# Fitting an antibody to a charged face of a CRM domain

This site posed a problem of mixed chemistry. Acidic and basic side chains lay close together across its helices and loops, with small hydrophobic patches between them. A binder had to cover those patches without stranding a charge or crowding it against one of the same sign.

The target was a CRM domain-containing protein from Verrucomicrobiota, possibly just one domain of it: MSDGLNAKLPGPLLRRLKSMGQLLPPTLMIGKQGLSPEFMRSLDAELEGRELVKIKFTAFKAEKKELVKKLALDSSSHLVMRVGNVAVLYRQNSDAAKRRISG

The starting binder was an antibody Fv: VH: DVQLQESGPSLVKPSQTLSLTCSVTGDKINFDARSWIRKFPGNRLEYMGYVDYGGKASYNPSLKSRISITRDTSKNQYYLDLNSVTTEDTATYYCANTMLAYWGQGTLVTVSA VL: DIVLTQSPATLSVTPGNSVSLSCRASQSVGRQLHWYQQKSHESPRLLIKYSSFRQSGIPSRFRGRGRGTRFRLSINSVETEDFGMYFCQQGNNDPWTFGGGTKLEIK

Folding the sequences together gives this model.
């Protein structure tokens, strides 16, 4: 269960997520349409299936710091890291049987 | 803090165009997709459409021939135009962000002769 | 269009008691189901997004669950400030649609 965006990730979990995130290929791209409803639907599906998702900015590179905050808030996920033009987001699946990442 | 404010006429005659403005503070409008929603008498809500980060609009098919959503990033405003209105377009109109987390106060528009 | 059917239409409750509001979708919306509260003369207020994720600032007595076609919003120990309309909204298919609402009123 997630109580929204105010909960902090435990330090050990965050370190593991950063390690895992470095190895991820991006599976979503933020292009000219930005954080559109369609993009947010895709992000939700990826988070639901994978819990840890890497996104690449192909547009809005100057705005990426602000947009990653919106991404995390709007998708009810945690920002794990942002390096260059990629960001890694984490959202634990609310169904324990579907969780892929254990603490 | 993000705030949205609708403005425009409260009374429009049938067959005219209903035109509303949403003014946004605390956020750049091109950092979010920008939506219009309306609530009819009787508590029925209808999602009307949005304009995306790049300025491209997408509309509810039920309104497609009559609706236009546009923006002006230099004024941090976006707009609703609804053509050929009838009394059935009487509703409270709201602007909101992509995830419908931030809503304006709403503006009642009455369509009456 | 995906039809969202909310039940009951009206729910009368004494403050302190708990309630559960239902939203049924005409076809699966996955977890793309969001809940809003609207009090008289106010704008809708997002409570829960993606079925179960509470929006920042929303009290923990509000809880959502469900996926697919069946969703519930629970309010534990209803407070007087909770009375008003509650709407569900699906974001899975265009156009996005809302339910008809449940009115939560004082018993």
């Amino acid at each position: 269960m997630s109580d929204g965006l105010n909960a902090k990730l435990p330090g050990p979990l965050l370190r593991r997520l950063k390690s895992m995130g470095q190895l991820l290929p991006p599976t979503l791209m933020i292009g000219k349409q930005g954080l559109s409803p369609e993009f947010m639907r895709s992000l939700d599906a990826e988070l639901e299936g994978r819990e840890l998702v890497k996104i690449k900015f192909t547009a809005f590179k100057a705005e990426k710091k602000e947009l990653v905050k919106k991404l995390a808030l709007d998708s009810s996920s945690h920002l794990v890291m942002r390096v260059g033009n990629v960001a890694v987001l984490y959202r634990q699946n609310s169904d324990a049987a579907k969780r892929r990442i254990s603490g | 803090d993000v705030q949205l404010q609708e403005s425009g006429p409260s009374l429009v005659k049938p067959s005219q165009t209903l035109s509303l403005t949403c003014s946004v503070t605390g956020d750049k409008i091109n950092f979010d997709a920008r939506s219009w929603i309306r609530k009819f008498p009787g508590n029925r809500l209808e999602y009307m459409g949005y304009v995306d980060y790049g300025g491209k609009a997408s509309y509810n098919p039920s309104l497609k021939s009559r609706i236009s959503i546009t923006r002006d990033t230099s004024k941090n405003q976006y707009y609703l135009d609804l053509n050929s209105v009838t009394t059935e377009d009487t509703a409270t109109y709201y602007c909101a962000n992509t995830m419908l987390a931030y809503w304006g106060q709403g503006t009642l528009v009455t369509v009456s002769a | 269009d995906i039809v969202l059917t909310q039940s009951p239409a009206t729910l009368s409750v004494t403050p302190g008691n708990s309630v559960s509001l239902s939203c049924r979708a005409s076809q699966s919306v996955g977890r793309q189901l969001h809940w809003y509260q609207q009090k008289s003369h106010e704008s809708p207020r997002l409570l829960i997004k993606y079925s179960s994720f509470r929006q920042s600032g929303i009290p923990s007595r509000f809880r959502g669950r469900g996926r697919g076609t069946r969703f519930r919003l629970s309010i534990n120990s209803v407070e007087t400030e909770d009375f008003g309309m509650y709407f569900c909204q699906q974001g899975n298919n265009d156009p996005w649609t809302f339910g008809g609402g449940t009115k939560l009123e004082i018993k």

Numbering runs sequentially along each chain, without an antibody numbering scheme. Every structure and binding effect here was computed rather than measured. Each mutant was built on the current lead, initially the starting Fv, and compared with it.

## 1. Light-chain F53M and N92I

With light-chain F53M and N92I, predicted affinity decreased sharply. F53 in CDR-L2 had rested against target S76 and R91, while N92 in CDR-L3 only grazed target R41. The mutant could not be placed reliably on the target. Losing the flat ring was a plausible cause, but the substitutions were not tested separately.

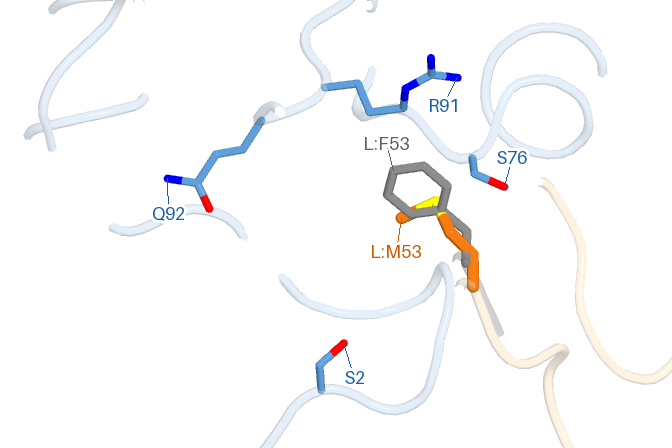
Light-chain F53M near target S76 and R91, with the old side chain gray, the new one orange and target residues blue. These views use one predicted model apiece and draw its polar contacts as dashes; a bond that most other predictions lack is treated as absent in the text.

## 2. Heavy-chain Y53R

Heavy-chain Y53R increased predicted affinity and became the current lead. The CDR-H2 tyrosine had lain against target Q33, G34, L35, F60 and L67, of which arginine kept only F60. Elsewhere, heavy-chain K28 gained a salt bridge to target E66, heavy-chain F31 a backbone hydrogen bond to target L35, and light-chain S56 a hydrogen bond to target N6. The benefit may have come from this wider resettling.

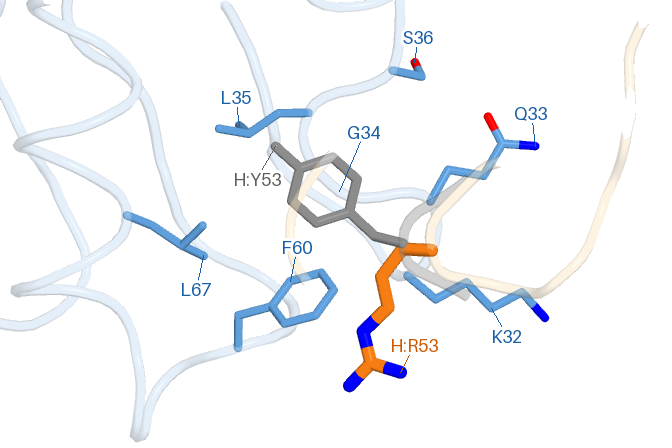
Heavy-chain Y53R beside target Q33, G34, L35, F60 and L67.

## 3. Light-chain G91A

Light-chain G91A left predicted affinity essentially unchanged and was not kept. Glycine and alanine alike only brushed target R41, so the extra methyl group in CDR-L3 apparently found nothing useful to touch.

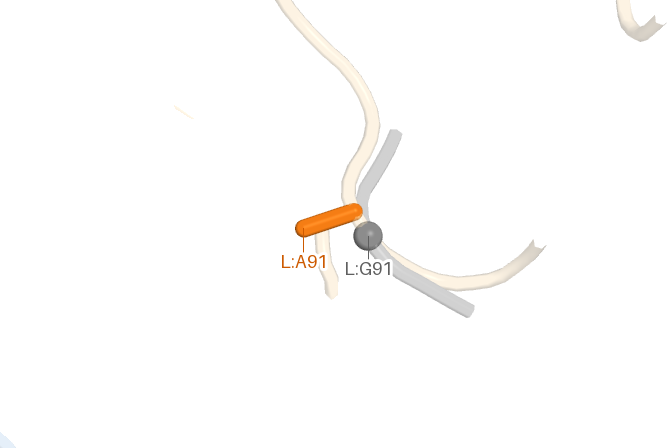
Light-chain G91A, with no target residue close enough to draw.

## 4. Heavy-chain F31Y and T98S

Heavy-chain F31Y with T98S was expected to be a much weaker binder. F31 in CDR-H1 had nestled among target E63, E66, L67 and K70, and T98 in CDR-H3 had touched target P37. No dependable binding geometry emerged. Adding a hydroxyl at one packing site, removing a methyl at the other, or both could have been responsible.

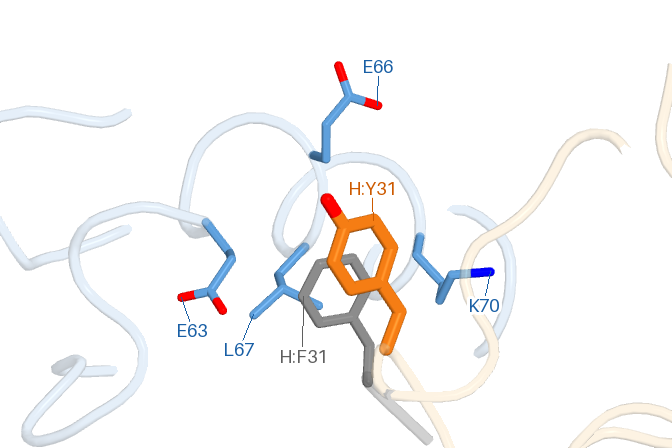
Heavy-chain F31Y among target E63, E66, L67 and K70.

## 5. Light-chain R54Y

The light-chain R54Y mutant was level with the current lead by the score, so arginine stayed. This CDR-L2 residue had formed a salt bridge to target D3 and a hydrogen bond to the backbone of target S2, whereas tyrosine hardly reached D3. Contacts with the presumably mobile N-terminus seemed to count for little.

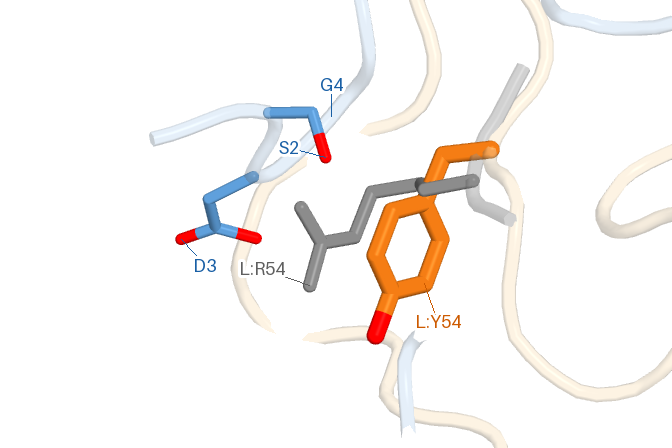
Light-chain R54Y beside target S2, D3 and G4.

## 6. Heavy-chain F31K

For heavy-chain F31K, predicted affinity decreased steeply. The ring had covered target L67 and the neighboring E63, E66 and K70, and its replacement left the complex without a trustworthy model. Lysine might have paired with the glutamates, but this spot apparently needed a broad nonpolar surface.

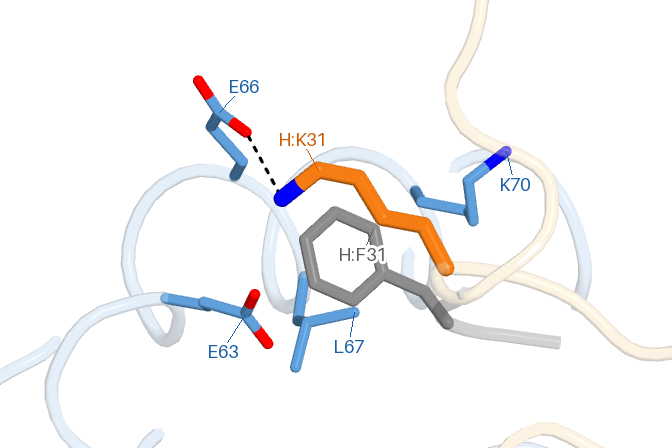
Heavy-chain F31K near target E63, E66, L67 and K70.

## 7. Heavy-chain Y50D and light-chain Y50F

Combining heavy-chain Y50D with light-chain Y50F gave a mutant inferior by the score. In CDR-H2, the short aspartate all but lost the tyrosine's contact with target P37. In CDR-L2, phenylalanine still lay against target D44 and S75, but had no hydroxyl to bond to the backbone of target D74. Either loss could have mattered.

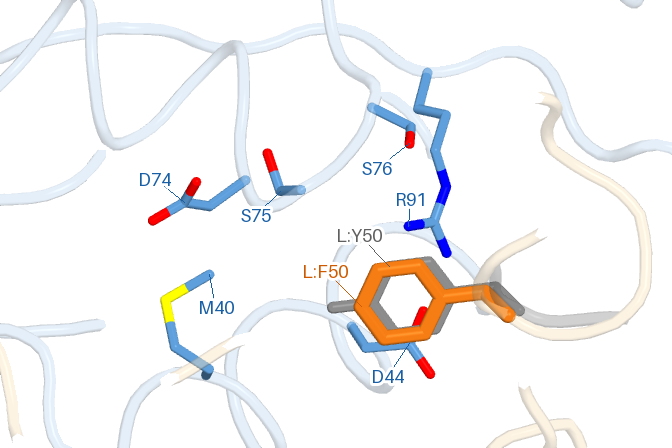
Light-chain Y50F near target D44, D74, S75 and S76.

## 8. Light-chain R31P

Light-chain R31P was expected to be a weaker binder. The CDR-L1 arginine had made a salt bridge to target E48 and a hydrogen bond to target S94, while proline merely leaned on E48. Those losses need not have been the cause, since proline also restricts the backbone and may have strained the loop.

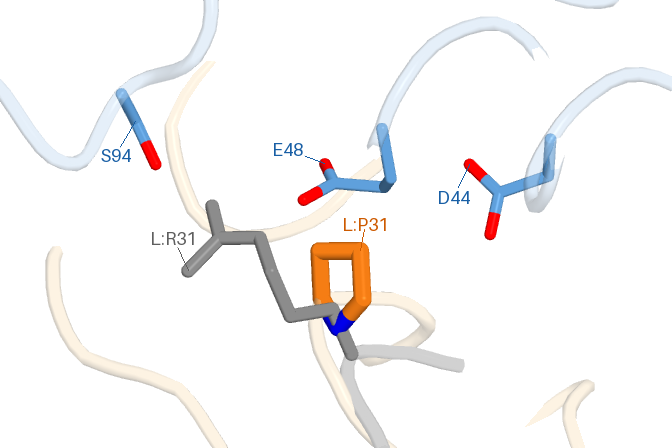
Light-chain R31P beside target D44, E48 and S94.

## 9. Heavy-chain Y50R

Heavy-chain Y50R made no real difference to predicted affinity and was set aside. Arginine preserved the packing against target P37, suggesting that a long side chain could stand in for the ring. It also brought positive charge near target R41, which lost its salt bridge to light-chain D94, without an evident net cost.

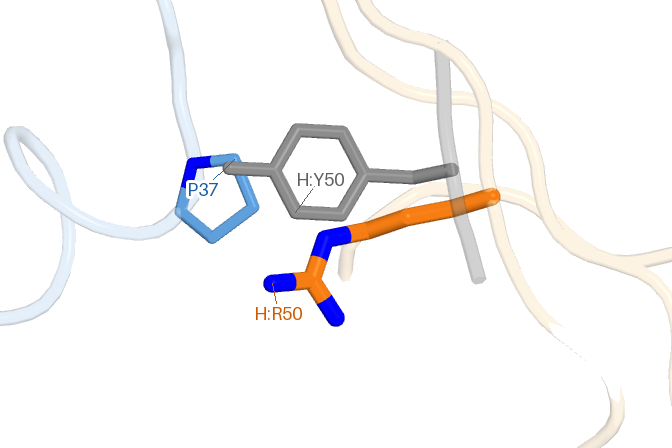
Heavy-chain Y50R next to target P37.

## 10. Heavy-chain D32I

Heavy-chain D32I was far inferior by the score. The CDR-H1 aspartate had touched target L35 and sat near the like-charged target D74, so a hydrophobic replacement looked reasonable on paper. Yet the mutant's placement on the target became uncertain, a result the old contacts did not explain.

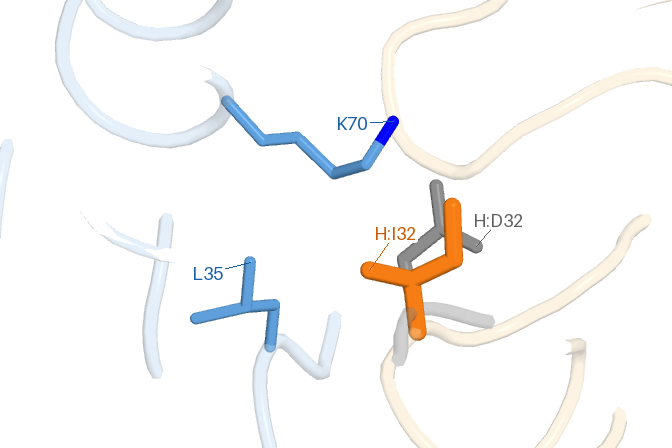
Heavy-chain D32I near target L35 and K70.

## 11. Light-chain Q32L and N92K

Light-chain Q32L and N92K together increased predicted affinity substantially, and both passed into the current lead. Leucine in CDR-L1 gave up a hydrogen bond to target D44 but packed against both D44 and target R41. K92, like the asparagine before it, scarcely met R41. Heavy-chain N30 and R53 also gained hydrogen bonds, to target E63 and the target K32 backbone respectively. Leucine may have suited the carbon portions of the charged side chains, though its contribution was not isolated.

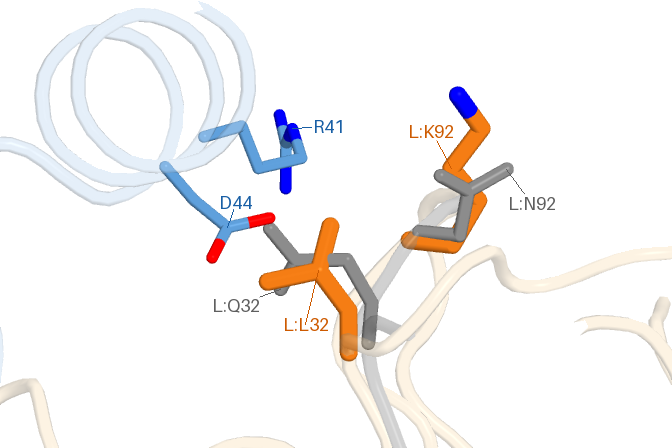
Light-chain Q32L and N92K beside target R41 and D44.

## 12. Light-chain Y50A

On making light-chain Y50A, predicted affinity decreased greatly. Tyrosine had spanned target D44, S75 and S76 and hydrogen-bonded to the target D74 backbone. Alanine held no lasting contact, and hydrogen bonds disappeared elsewhere on both binder chains. The tyrosine therefore appeared to brace the wider interface.

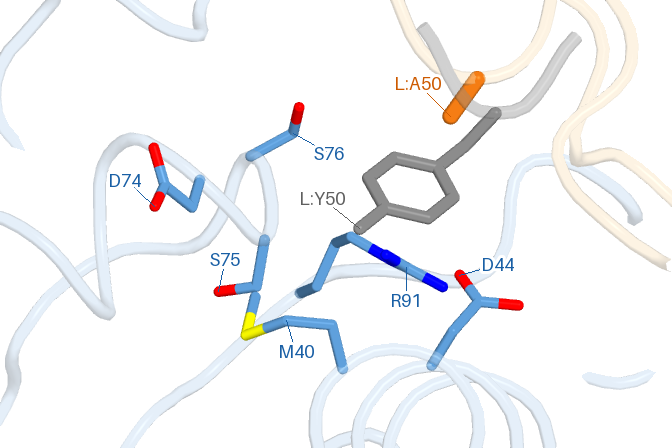
Light-chain Y50A near target D44, D74, S75 and S76.

## 13. Heavy-chain F31Y

Heavy-chain F31Y, this time alone, was expected to be a weaker binder. Tyrosine retained most of the phenylalanine's contacts but lost target F60, and heavy-chain R53 let go of the target K32 backbone. A new salt bridge between heavy-chain D32 and target K70 did not compensate. The hydroxyl probably fitted poorly at this hydrophobic patch.

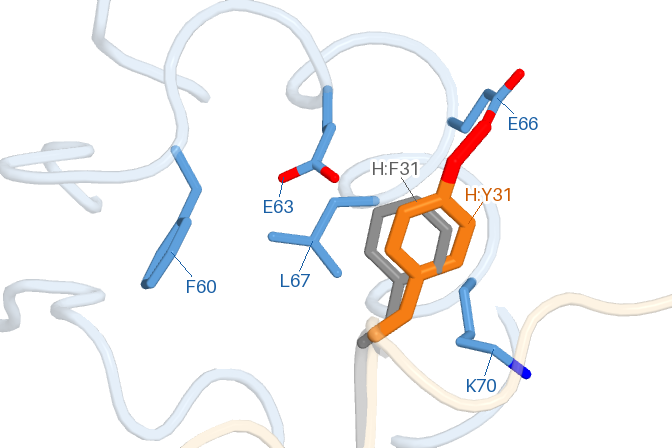
Heavy-chain F31Y among target F60, E63, E66, L67 and K70.

## 14. Heavy-chain D52S and light-chain R31I

Heavy-chain D52S plus light-chain R31I was comparable by the score, and neither was kept. Serine in CDR-H2 hydrogen-bonded to target Q33, which aspartate had only skimmed. Isoleucine still touched target E48 but lost the salt bridge and the hydrogen bond to target S94. Either gain and loss cancelled, or the arginine's polar contacts were dispensable.

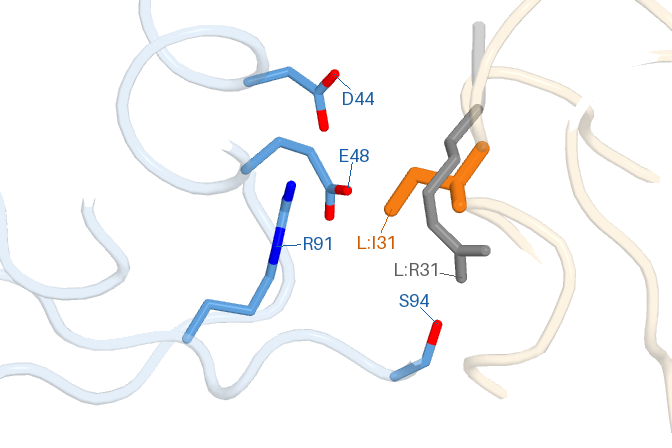
Light-chain R31I near target D44, E48, R91 and S94.

## 15. Light-chain F53G and G91F

The light-chain F53G and G91F mutant was expected to be a far weaker binder. Glycine gave up the packing on target S76 and R91. The new ring in CDR-L3 reached target P37, M40 and R41, but several hydrogen bonds vanished elsewhere. Losing F53 may have outweighed the added packing, or F91 may have wedged the partners out of alignment.

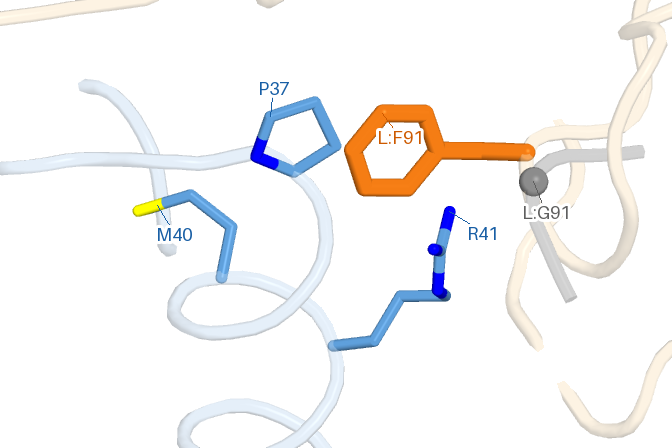
Light-chain G91F against target P37, M40 and R41.

## 16. Light-chain D94Y

Light-chain D94Y decreased predicted affinity by a wide margin. The CDR-L3 aspartate had paired with target R41, and with tyrosine no convincing complex was obtained. Mutant 9 had lost the same salt bridge without penalty, so the ring's bulk may have mattered as well as the missing charge.

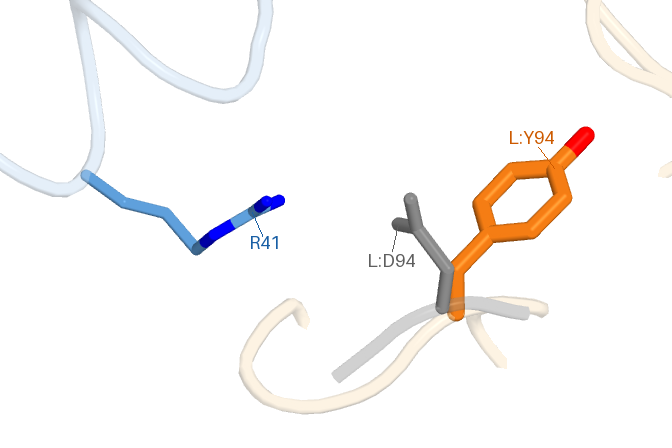
Light-chain D94Y beside target R41.

## 17. Light-chain S52R

Light-chain S52R was superior by the score and became the current lead. The CDR-L2 serine had hardly reached target S94. Arginine packed against it, formed a salt bridge to target E48 and hydrogen-bonded to the target Q92 backbone. That extra reach apparently outweighed the nearby positive charge of target R91 and some contacts lost elsewhere.

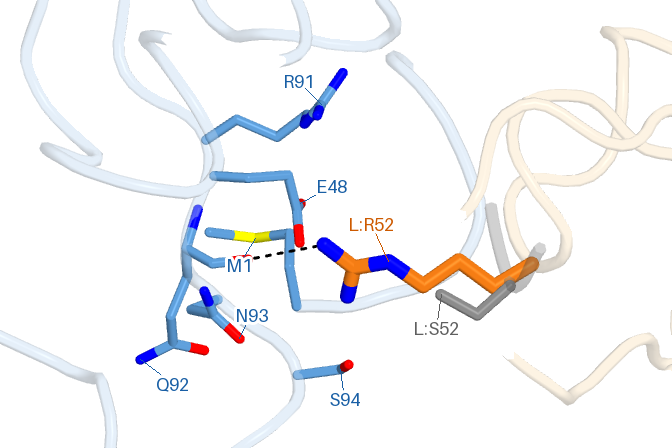
Light-chain S52R among target E48, R91, Q92 and S94.

## 18. Heavy-chain G54R and light-chain L32P

With heavy-chain G54R and light-chain L32P, predicted affinity decreased markedly. Arginine in CDR-H2 settled against target K32 and Q33, which glycine had only grazed. Proline lost the leucine's packing on target R41 and nearly all contact with target D44. That loss was a likely contributor, although replacing a flexible glycine could also have hurt.

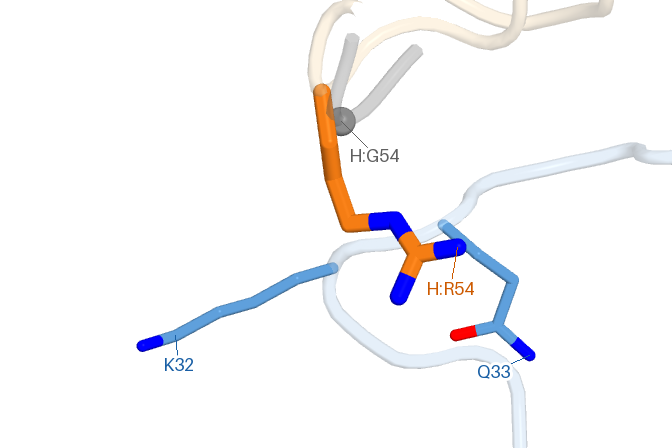
Heavy-chain G54R beside target K32 and Q33.

## The final design and what the target wants

The best design was mutant 17, carrying heavy-chain Y53R and light-chain Q32L, S52R and N92K. It had a confidently modelled interface and was expected to be a much stronger binder than the starting Fv.

Its sequence was: VH: DVQLQESGPSLVKPSQTLSLTCSVTGDKINFDARSWIRKFPGNRLEYMGYVDRGGKASYNPSLKSRISITRDTSKNQYYLDLNSVTTEDTATYYCANTMLAYWGQGTLVTVSA VL: DIVLTQSPATLSVTPGNSVSLSCRASQSVGRLLHWYQQKSHESPRLLIKYSRFRQSGIPSRFRGRGRGTRFRLSINSVETEDFGMYFCQQGKNDPWTFGGGTKLEIK

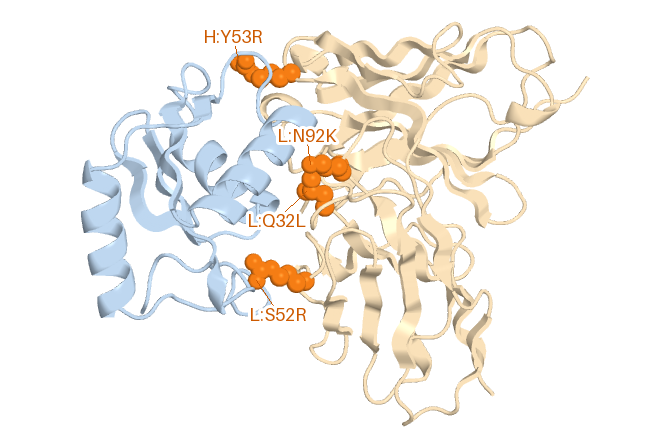
The final complex, with the target pale blue, the binder pale orange and side chains that differ from the start as orange spheres.

The predictions favored aromatic anchors on both chains: phenylalanine at heavy-chain 31 against target F60 and L67, and tyrosine at light-chain 50 across target D44 and D74 to S76. Light-chain F53, against target S76 and R91, also looked worth keeping, though it was only changed in pairs. Leucine at light-chain 32, introduced together with K92, appeared to suit target R41 and D44.

Around these anchors, the predictions favored arginine at heavy-chain 53, by target K32 to G34, and at light-chain 52, reaching target E48. Aspartate was preferred to the hydrophobic replacements tried at heavy-chain 32 and light-chain 94. Target P37 accepted either tyrosine or arginine at heavy-chain 50.

The changes to avoid, by these predictions, were shrinking the anchors, adding polarity at heavy-chain 31 and putting proline into CDR-L1. A salt bridge alone was a poor guide to a residue's worth, since the one to target D3 could be lost at no apparent cost.